The target was a helix-turn-helix DNA binding domain protein from an unclassified Caudoviricetes virus.

Target sequence: MDGCRPSCGVITGNQIRAARHLAGIDQVDLAKGSGLSVNTIRNLEAKGFGVASLRKSTIDKVREYFKSIDVFFTCDTRGYVGVCVSRRATDTPRTDTTACNRL

Starting nanobody, numbered sequentially along the chain: EVQLVESGGGVVQPGGSLRLSCVASRIDYRISAAAWYRQTPGNQRDWLATISTSGDTAYADSVKGRFTVSRDNAKNTVYLQMNSLRPEDTALYYCRDILNGYWGQGTLVTVSS

In silico complex, binder last:
């Protein structure tokens, strides 16, 4: 799991939008799953590459929901950000143990 | 190709319990992160609970504390334990494989006195 671990502390609006599309869920699903209103989800995603929210409680709710569906936010020391999912749980067994890698 | 199959629905009195199960039709298919939804006539499916392949869970407020999602990866089966059932829990219950986008056909739960 080392290559697909929690983000560096901040999550952008576009990371949330990308994670939602990677998981194949809509904004209503994300709102219900995170315990936030649909308006809140829209506002988070509307930040684009900006920080989605400075409120830790809001970001934690989003992060915990995505964790419950095997979707993780990623970053590196240069500030590059992304999302990932482990395909091991959804495909035939792989020959290596690497969960996911930065692209 | 892959069909999810729910079972365990039925008629139960208020305050009662049921356990739903979800399996895949193919033995070589592994269910990914799974979710339970329910639907009443004329309404969209409502998300209830999600479980990751490693067992992390999330619940809708309406069922938190009463419903428990679990999985047995050795049996490739996902469960929904429903306790303290209420008449408003009457619905068609669906299992979803979230990451691969498969749905089951649903199992009916009726809660009535």
């Amino acid at each position: 799991m080392d290559g697909c671990r929690p983000s560096c502390g901040v999550i952008t609006g576009n990371q949330i939008r990308a994670a939602r599309h990677l998981a194949g869920i809509d904004q209503v699903d994300l709102a219900k799953g995170s315990g936030l209103s649909v308006n809140t989800i829209r506002n988070l995603e509307a930040k684009g590459f900006g920080v989605a929210s400075l409120r830790k409680s809001t970001i934690d709710k989003v992060r915990e929901y995505f964790k419950s569906i095997d979707v993780f936010f990623t970053c590196d020391t240069r500030g590059y950000v992304g999302v990932c999912v482990s395909r091991r749980a959804t495909d035939t067994p792989r020959t290596d143990t690497t969960a996911c890698n930065r692209l | 190709e892959v069909q999810l199959v729910e079972s365990g629905g039925g008629v139960v009195q208020p305050g009662g319990s049921l356990r739903l199960s979800c399996v895949a039709s193919r033995i070589d298919y592994r269910i990914s992160a799974a979710a339970w939804y329910r639907q009443t006539p004329g309404n969209q499916r409502d998300w209830l609970a999600t479980i990751s392949t490693s067992g992390d869970t999330a619940y809708a407020d309406s069922v938190k504390g009463r419903f428990t999602v679990s999985r047995d990866n050795a049996k490739n089966t996902v469960y929904l334990q429903m306790n303290s059932l209420r008449p408003e829990d009457t619905a068609l219950y669906y299992c979803r494989d979230i990451l691969n986008g498969y749905w089951g056909q649903g199992t009916l739960v009726t809660v009535s006195s």

All structures and binding effects described here were inferred by computation, not observed in experiments.

With S52M in CDR2, predicted affinity for the target fell sharply from that of the starting design, the first incumbent. The serine had rested against target S68, and their backbones had shared a hydrogen bond. The variant had no reliable pose. Methionine can make the same backbone bond in principle, so its longer side chain probably did not fit at such close range.

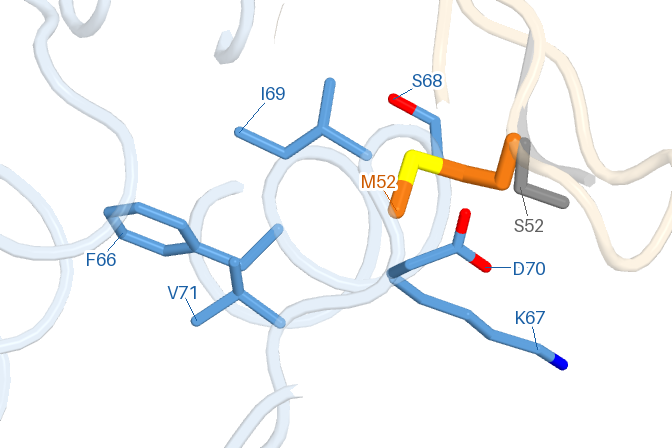
S52M overlaid on the earlier pose near target K67, S68 and I69, with the old side chain gray, the new one orange and target residues blue. The close-ups each come from a single predicted structure, whose polar contacts are dashed; the text follows the consensus of the predictions, so the two can differ.

Per the model, combining A33S, D56N and L99F probably lowered affinity. In the incumbent, A33 in CDR1 lay against target I69, D56 in CDR2 against target K67, and L99 in CDR3 against target A23 and V85. The substitutions added polarity, removed a charge and added bulk, respectively, but without a dependable pose none could be singled out.

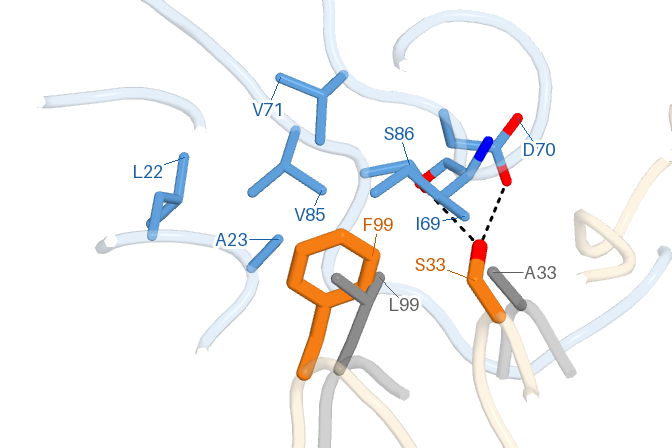
L99F and A33S with target A23, I69 and V85.

Predicted engagement of the target by the I31V variant stayed about the same. This CDR1 isoleucine had only grazed target A89, and the shorter valine made no consistent contact, so there was apparently little to lose. Elsewhere, binder T50 gained packing on target Y65 and traded packing on S68 for a hydrogen bond. The starting design remained the incumbent.

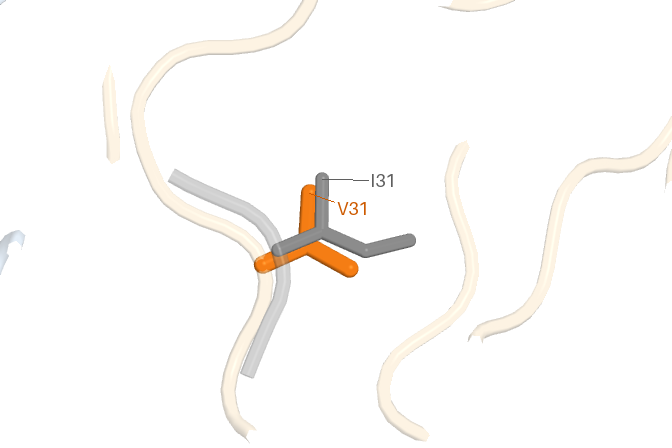
I31V, with no target residue near enough to be drawn.

When R30M, S32T and T50Y were made together, expected affinity dropped steeply. In CDR1, R30 had just brushed target A89 and T90, and S32 had no lasting contact, whereas T50 in CDR2 sat against target S68 and I69. No convincing pose emerged. A large ring in the threonine's place was a plausible culprit, though this variant did not isolate it.

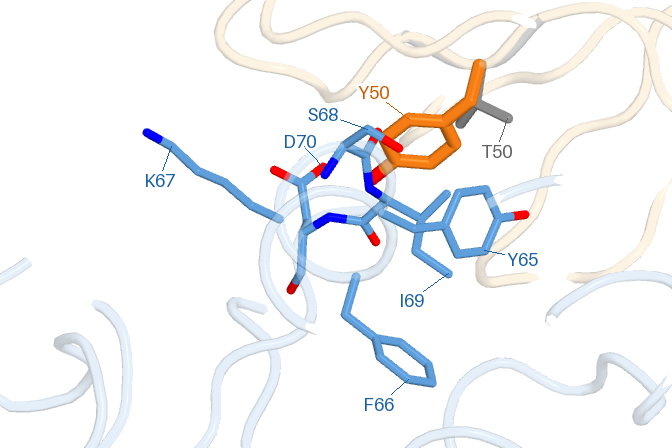
T50Y overlaid on the earlier pose beside target Y65, S68 and I69.

According to the model, S32T alone left affinity essentially unaltered, and it was not kept. Neither serine nor threonine touched the target consistently, while binder T50 swapped its packing on target S68 for a hydrogen bond. The extra methyl group seemed harmless, which pointed the previous loss toward R30M or T50Y.

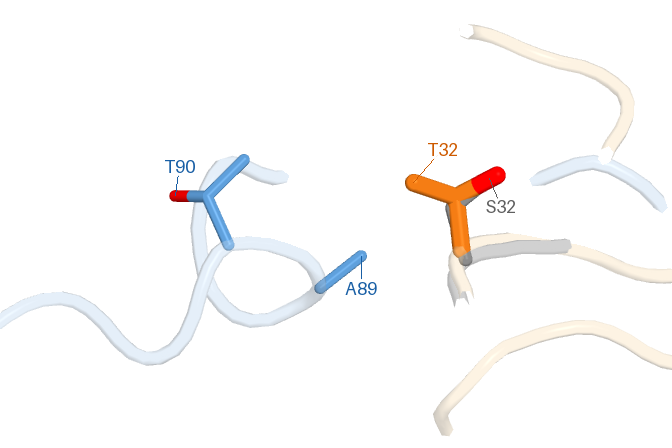
S32T with target A89 and T90.

Modelled engagement waned with D56P. The aspartate had leaned on target K67, and the proline variant could not be placed with confidence. Proline removes a charge suited to a neighbouring lysine and also restricts the backbone, so it may have distorted this end of CDR2.

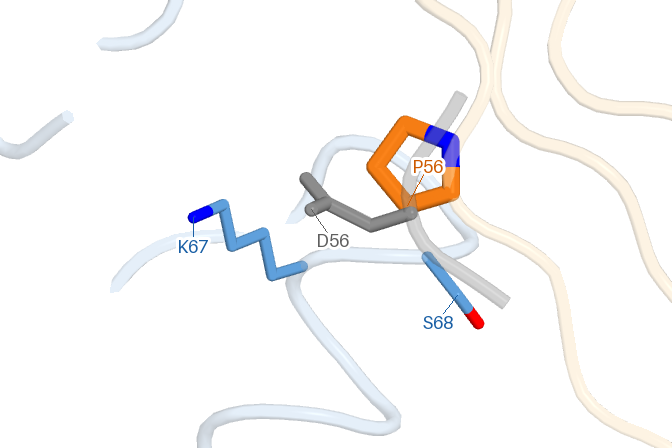
D56P with target K67 and S68.

With L99H, predicted affinity increased, and this variant became the incumbent. Histidine kept the leucine's packing on target A23 and V85 and added a hydrogen bond to the backbone of target I69. A ring with polar nitrogens seemed well suited to a spot offering both nonpolar side chains and an available backbone group. In CDR2, T50 also gained a hydrogen bond to target S68, and D56 a salt bridge with target K67.

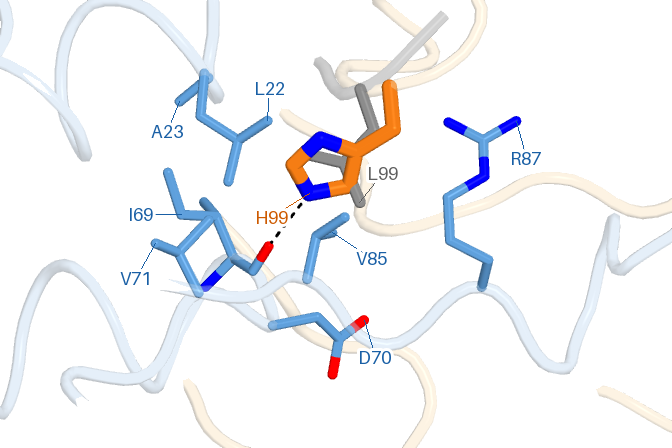
L99H with target A23, I69, V85 and R87.

The model indicated that A33G, D56I and N100H together probably cut affinity severely. Glycine removed the methyl group that had met target I69, and isoleucine could not form the salt bridge with target K67. N100, in CDR3, had been only lightly in touch with target R87 and T90. The pose became uncertain, leaving each substitution's share of the loss unknown.

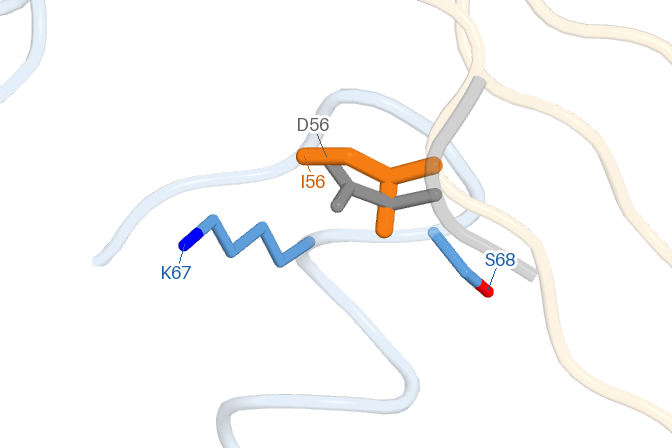
D56I with target K67 and S68.

Computed engagement by the variant carrying S32T, T50N and S54R intensified greatly, making it the new incumbent. T50 had packed on target Y65 and I69 and hydrogen bonded to S68. The asparagine packed on all of these, and its amide bonded to Y65 as well as S68. Where S54 in CDR2 had scarcely reached target D70, the long, positive arginine formed a salt bridge with it and a hydrogen bond to target S86.

T32 merely grazed target R87, while binder W47 and I98 picked up packing on target D29 and A23, respectively. Since S32T had been neutral alone, the gain probably came from CDR2, though it could not be divided between those two substitutions.

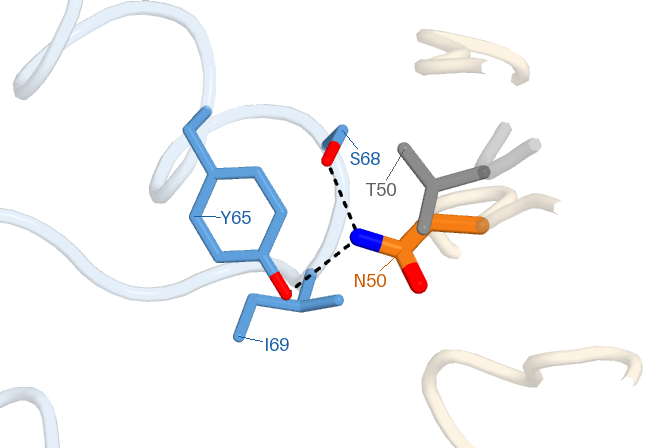
T50N with target Y65, S68 and I69.

On introducing I51T, R54K and N100D, expected affinity decreased sharply. Position 51 in CDR2 brushed target S68 both before and after. K54 kept the hydrogen bond to target S86 but lost the salt bridge with D70, while D100 replaced a hydrogen bond to target R87 with a salt bridge. Binder W47 also lost target D29, and H99 lost target A23. Lysine may have lacked arginine's ability to span both partners, although R54K was not tested alone.

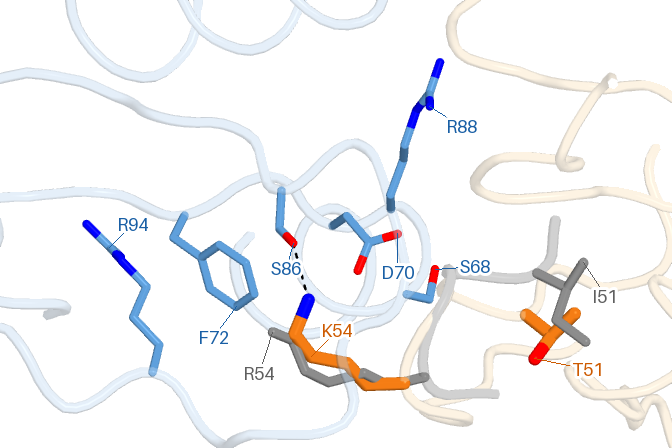
R54K and I51T with target S68, D70 and S86.

Per the model, N50Y probably lowered affinity by a wide margin. The asparagine had fitted against target Y65, S68 and I69, hydrogen bonding to Y65 and S68, and its replacement left no trustworthy pose. This time tyrosine was the only change, supporting the idea that the site had too little room for its ring.

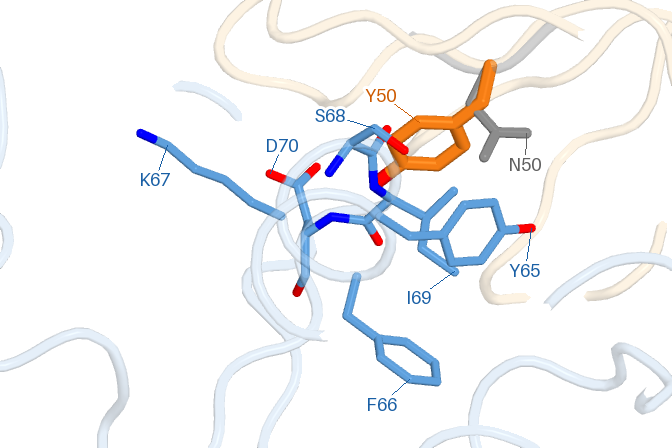
N50Y overlaid on the earlier pose beside target Y65, S68 and I69.

Predicted engagement by the S52Y, T53R and H99Y variant weakened drastically. In the incumbent, S52 paired with the backbone of target S68, and T53 in CDR2 hydrogen bonded to target D70 while packing on D70 and A89. H99 had backbone-mediated bonds with target I69 and R87. Each substitution enlarged a closely engaged residue, so crowding was a reasonable guess, but there was no reliable pose to check it against.

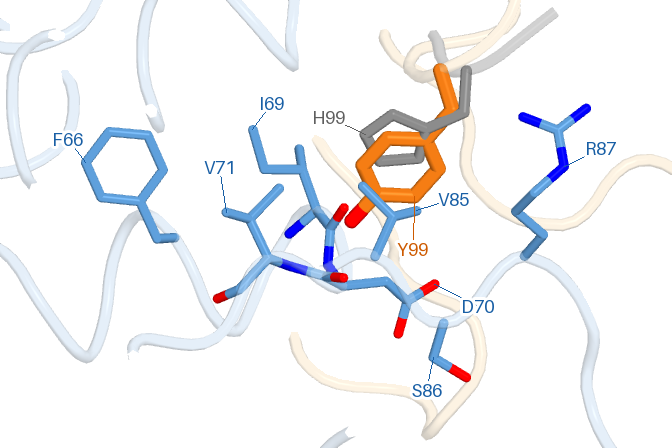
H99Y overlaid on the earlier pose beside target I69, V85 and R87.

With T32Y, T53W and H99V, computed affinity fell a long way. Tyrosine added bulk where T32 had only skimmed target R87, tryptophan replaced the small hydroxyl-bearing residue beside target D70, and valine had no polar side chain to offer the backbone of target I69. The model settled on no pose, and any of the three could have contributed.

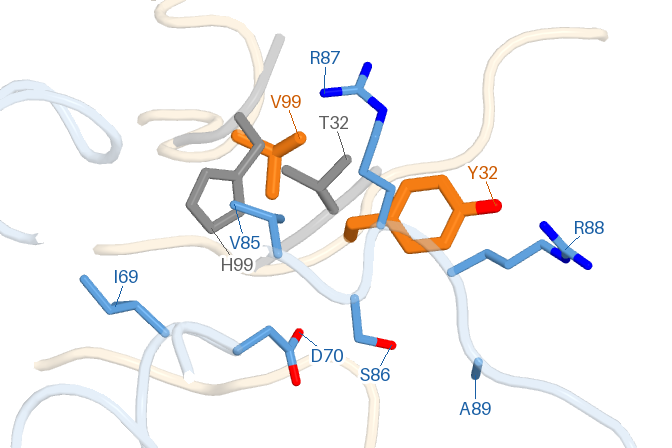
H99V and T32Y overlaid on the earlier pose near target I69, V85 and R87.

The model suggested that N50S, D56L and R96Y together probably reduced affinity greatly. Serine had less reach than the asparagine that bonded to target Y65 and S68, and leucine put a nonpolar group beside target K67. Tyrosine replaced the CDR3 arginine that had hydrogen bonded to the backbone of target G24. With the pose in doubt, these possible costs could not be separated.

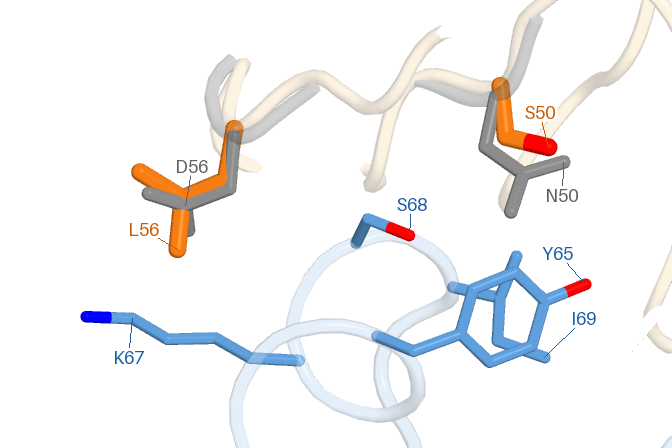
N50S and D56L overlaid on the earlier pose near target Y65, K67 and S68.

Modelled engagement by the N50R, S52T and D56S variant declined steeply, and no credible pose was found. All three positions had faced the end of the target helix carrying Y65, K67 and S68. Arginine may have been too long for the asparagine's site, threonine added a branch near the backbone pairing with S68, and serine shortened the residue resting on K67. None was isolated.

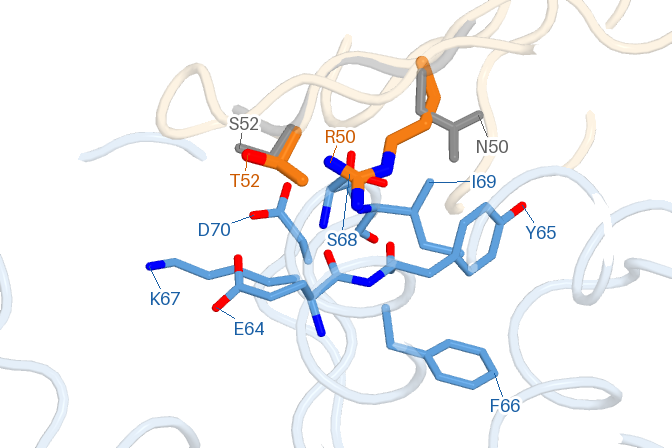
N50R and S52T overlaid on the earlier pose beside target Y65, S68 and I69.

With D56N alone, expected affinity stayed roughly where it was, so the incumbent kept its aspartate. Both residues packed on target K67, and the salt bridge seen earlier was already absent from this incumbent. A polar side chain of similar shape apparently sufficed without the charge. That hinted that A33S or L99F had caused the loss in the earlier combination, albeit on a different background.

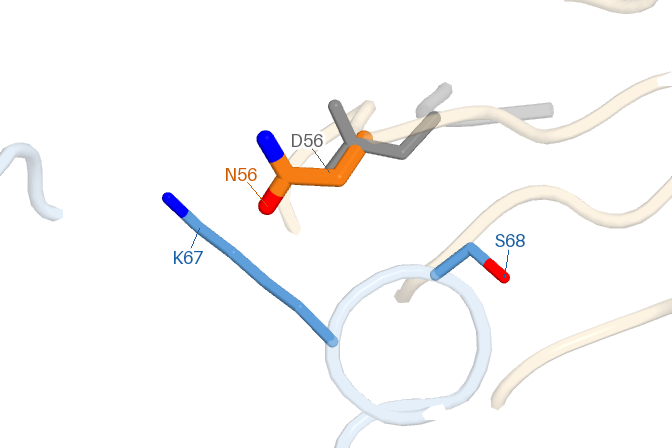
D56N with target K67 and S68.

Per the model, A58F probably lowered affinity a great deal. This CDR2 alanine had lightly touched target G33, Y65 and S68, whereas phenylalanine packed on G33, S34, E64 and Y65. However, binder N50 lost its hydrogen bond to target Y65, R96 its bond to the G24 backbone, and W47 its packing on D29. The ring seemed to act as a wedge, gaining local contact at the expense of the overall fit.

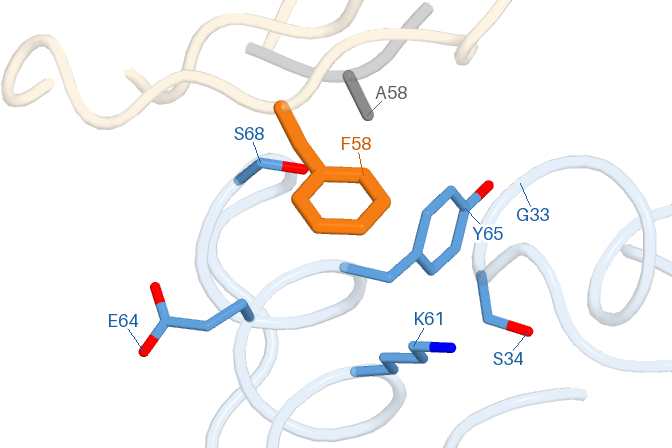
A58F with target G33, S34, E64 and Y65.

Predicted engagement by the T32R variant fell off sharply. Unlike the threonine, which hardly touched target R87, arginine packed on it and hydrogen bonded to the backbone of target S86. Yet framework residue D46 lost its salt bridge with target K32, and W47 lost its packing on target D29 and K32. The new contacts may have tilted the nanobody away from that helix, and placing two positive side chains together may also have carried a cost.

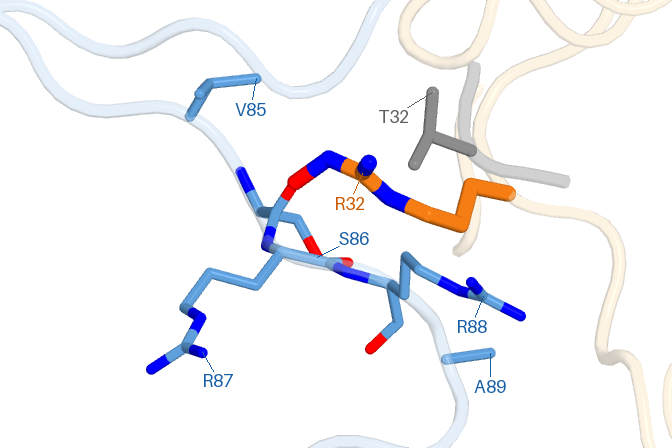
T32R with target S86, R87 and A89.

With T53G, computed affinity decreased heavily. Glycine retained the backbone hydrogen bond to target D70 but lost the threonine's side-chain bond to D70 and its packing on D70 and A89. Farther away, binder W47 lost target D29 and H99 lost target A23. The backbone bond alone was apparently not enough, and glycine's flexibility may also have loosened CDR2.

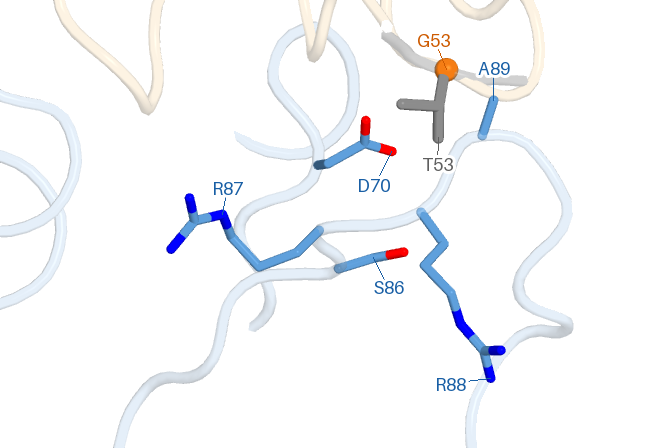
T53G with target D70 and A89.

The best design overall therefore carried S32T, T50N, S54R and L99H. It had a confidently modelled interface and was predicted to bind far better than the starting nanobody.

Final sequence: EVQLVESGGGVVQPGGSLRLSCVASRIDYRITAAAWYRQTPGNQRDWLANISTRGDTAYADSVKGRFTVSRDNAKNTVYLQMNSLRPEDTALYYCRDIHNGYWGQGTLVTVSS

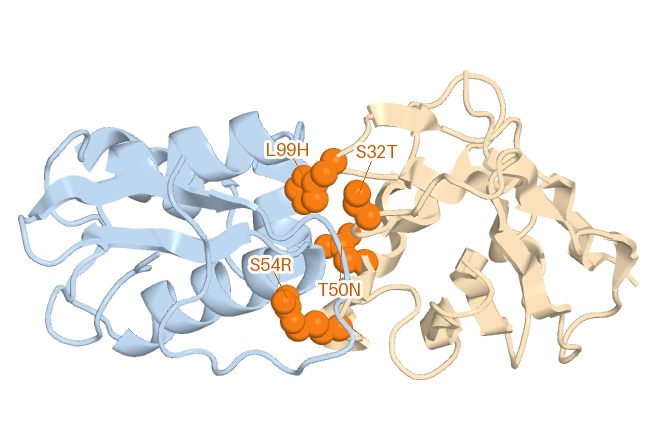
The whole final complex, with the target pale blue, the binder pale orange and the side chains that differ from the start shown as orange spheres.

The predictions favored a close, largely polar fit between CDR2 and the target stretch from Y65 to D70. That meant a compact amide at binder position 50 for target Y65 and S68, a small serine at 52 for the backbone pairing with S68, and threonine at 53 for D70. Arginine at 54, reaching both D70 and S86, belonged to the best combination. At 56, either aspartate or asparagine suited target K67.

In CDR3, the model favored histidine at 99, which joined packing on target A23 and V85 with a hydrogen bond to the I69 backbone. Binder A33 and I98 supplied nonpolar contact with target I69, while R96 and N100 bonded to target G24 and R87. Framework D46 and W47 held the target helix around K32, although they were never substituted.

The predictions disfavored large side chains at 50, 52 and 58, arginine at 32, glycine at 53 and proline at 56. Conservative changes at 31 and 32 made little difference. New contacts at the edge of the site were favored only when the existing ones survived, and several large predicted losses coincided with W47 slipping away from target D29.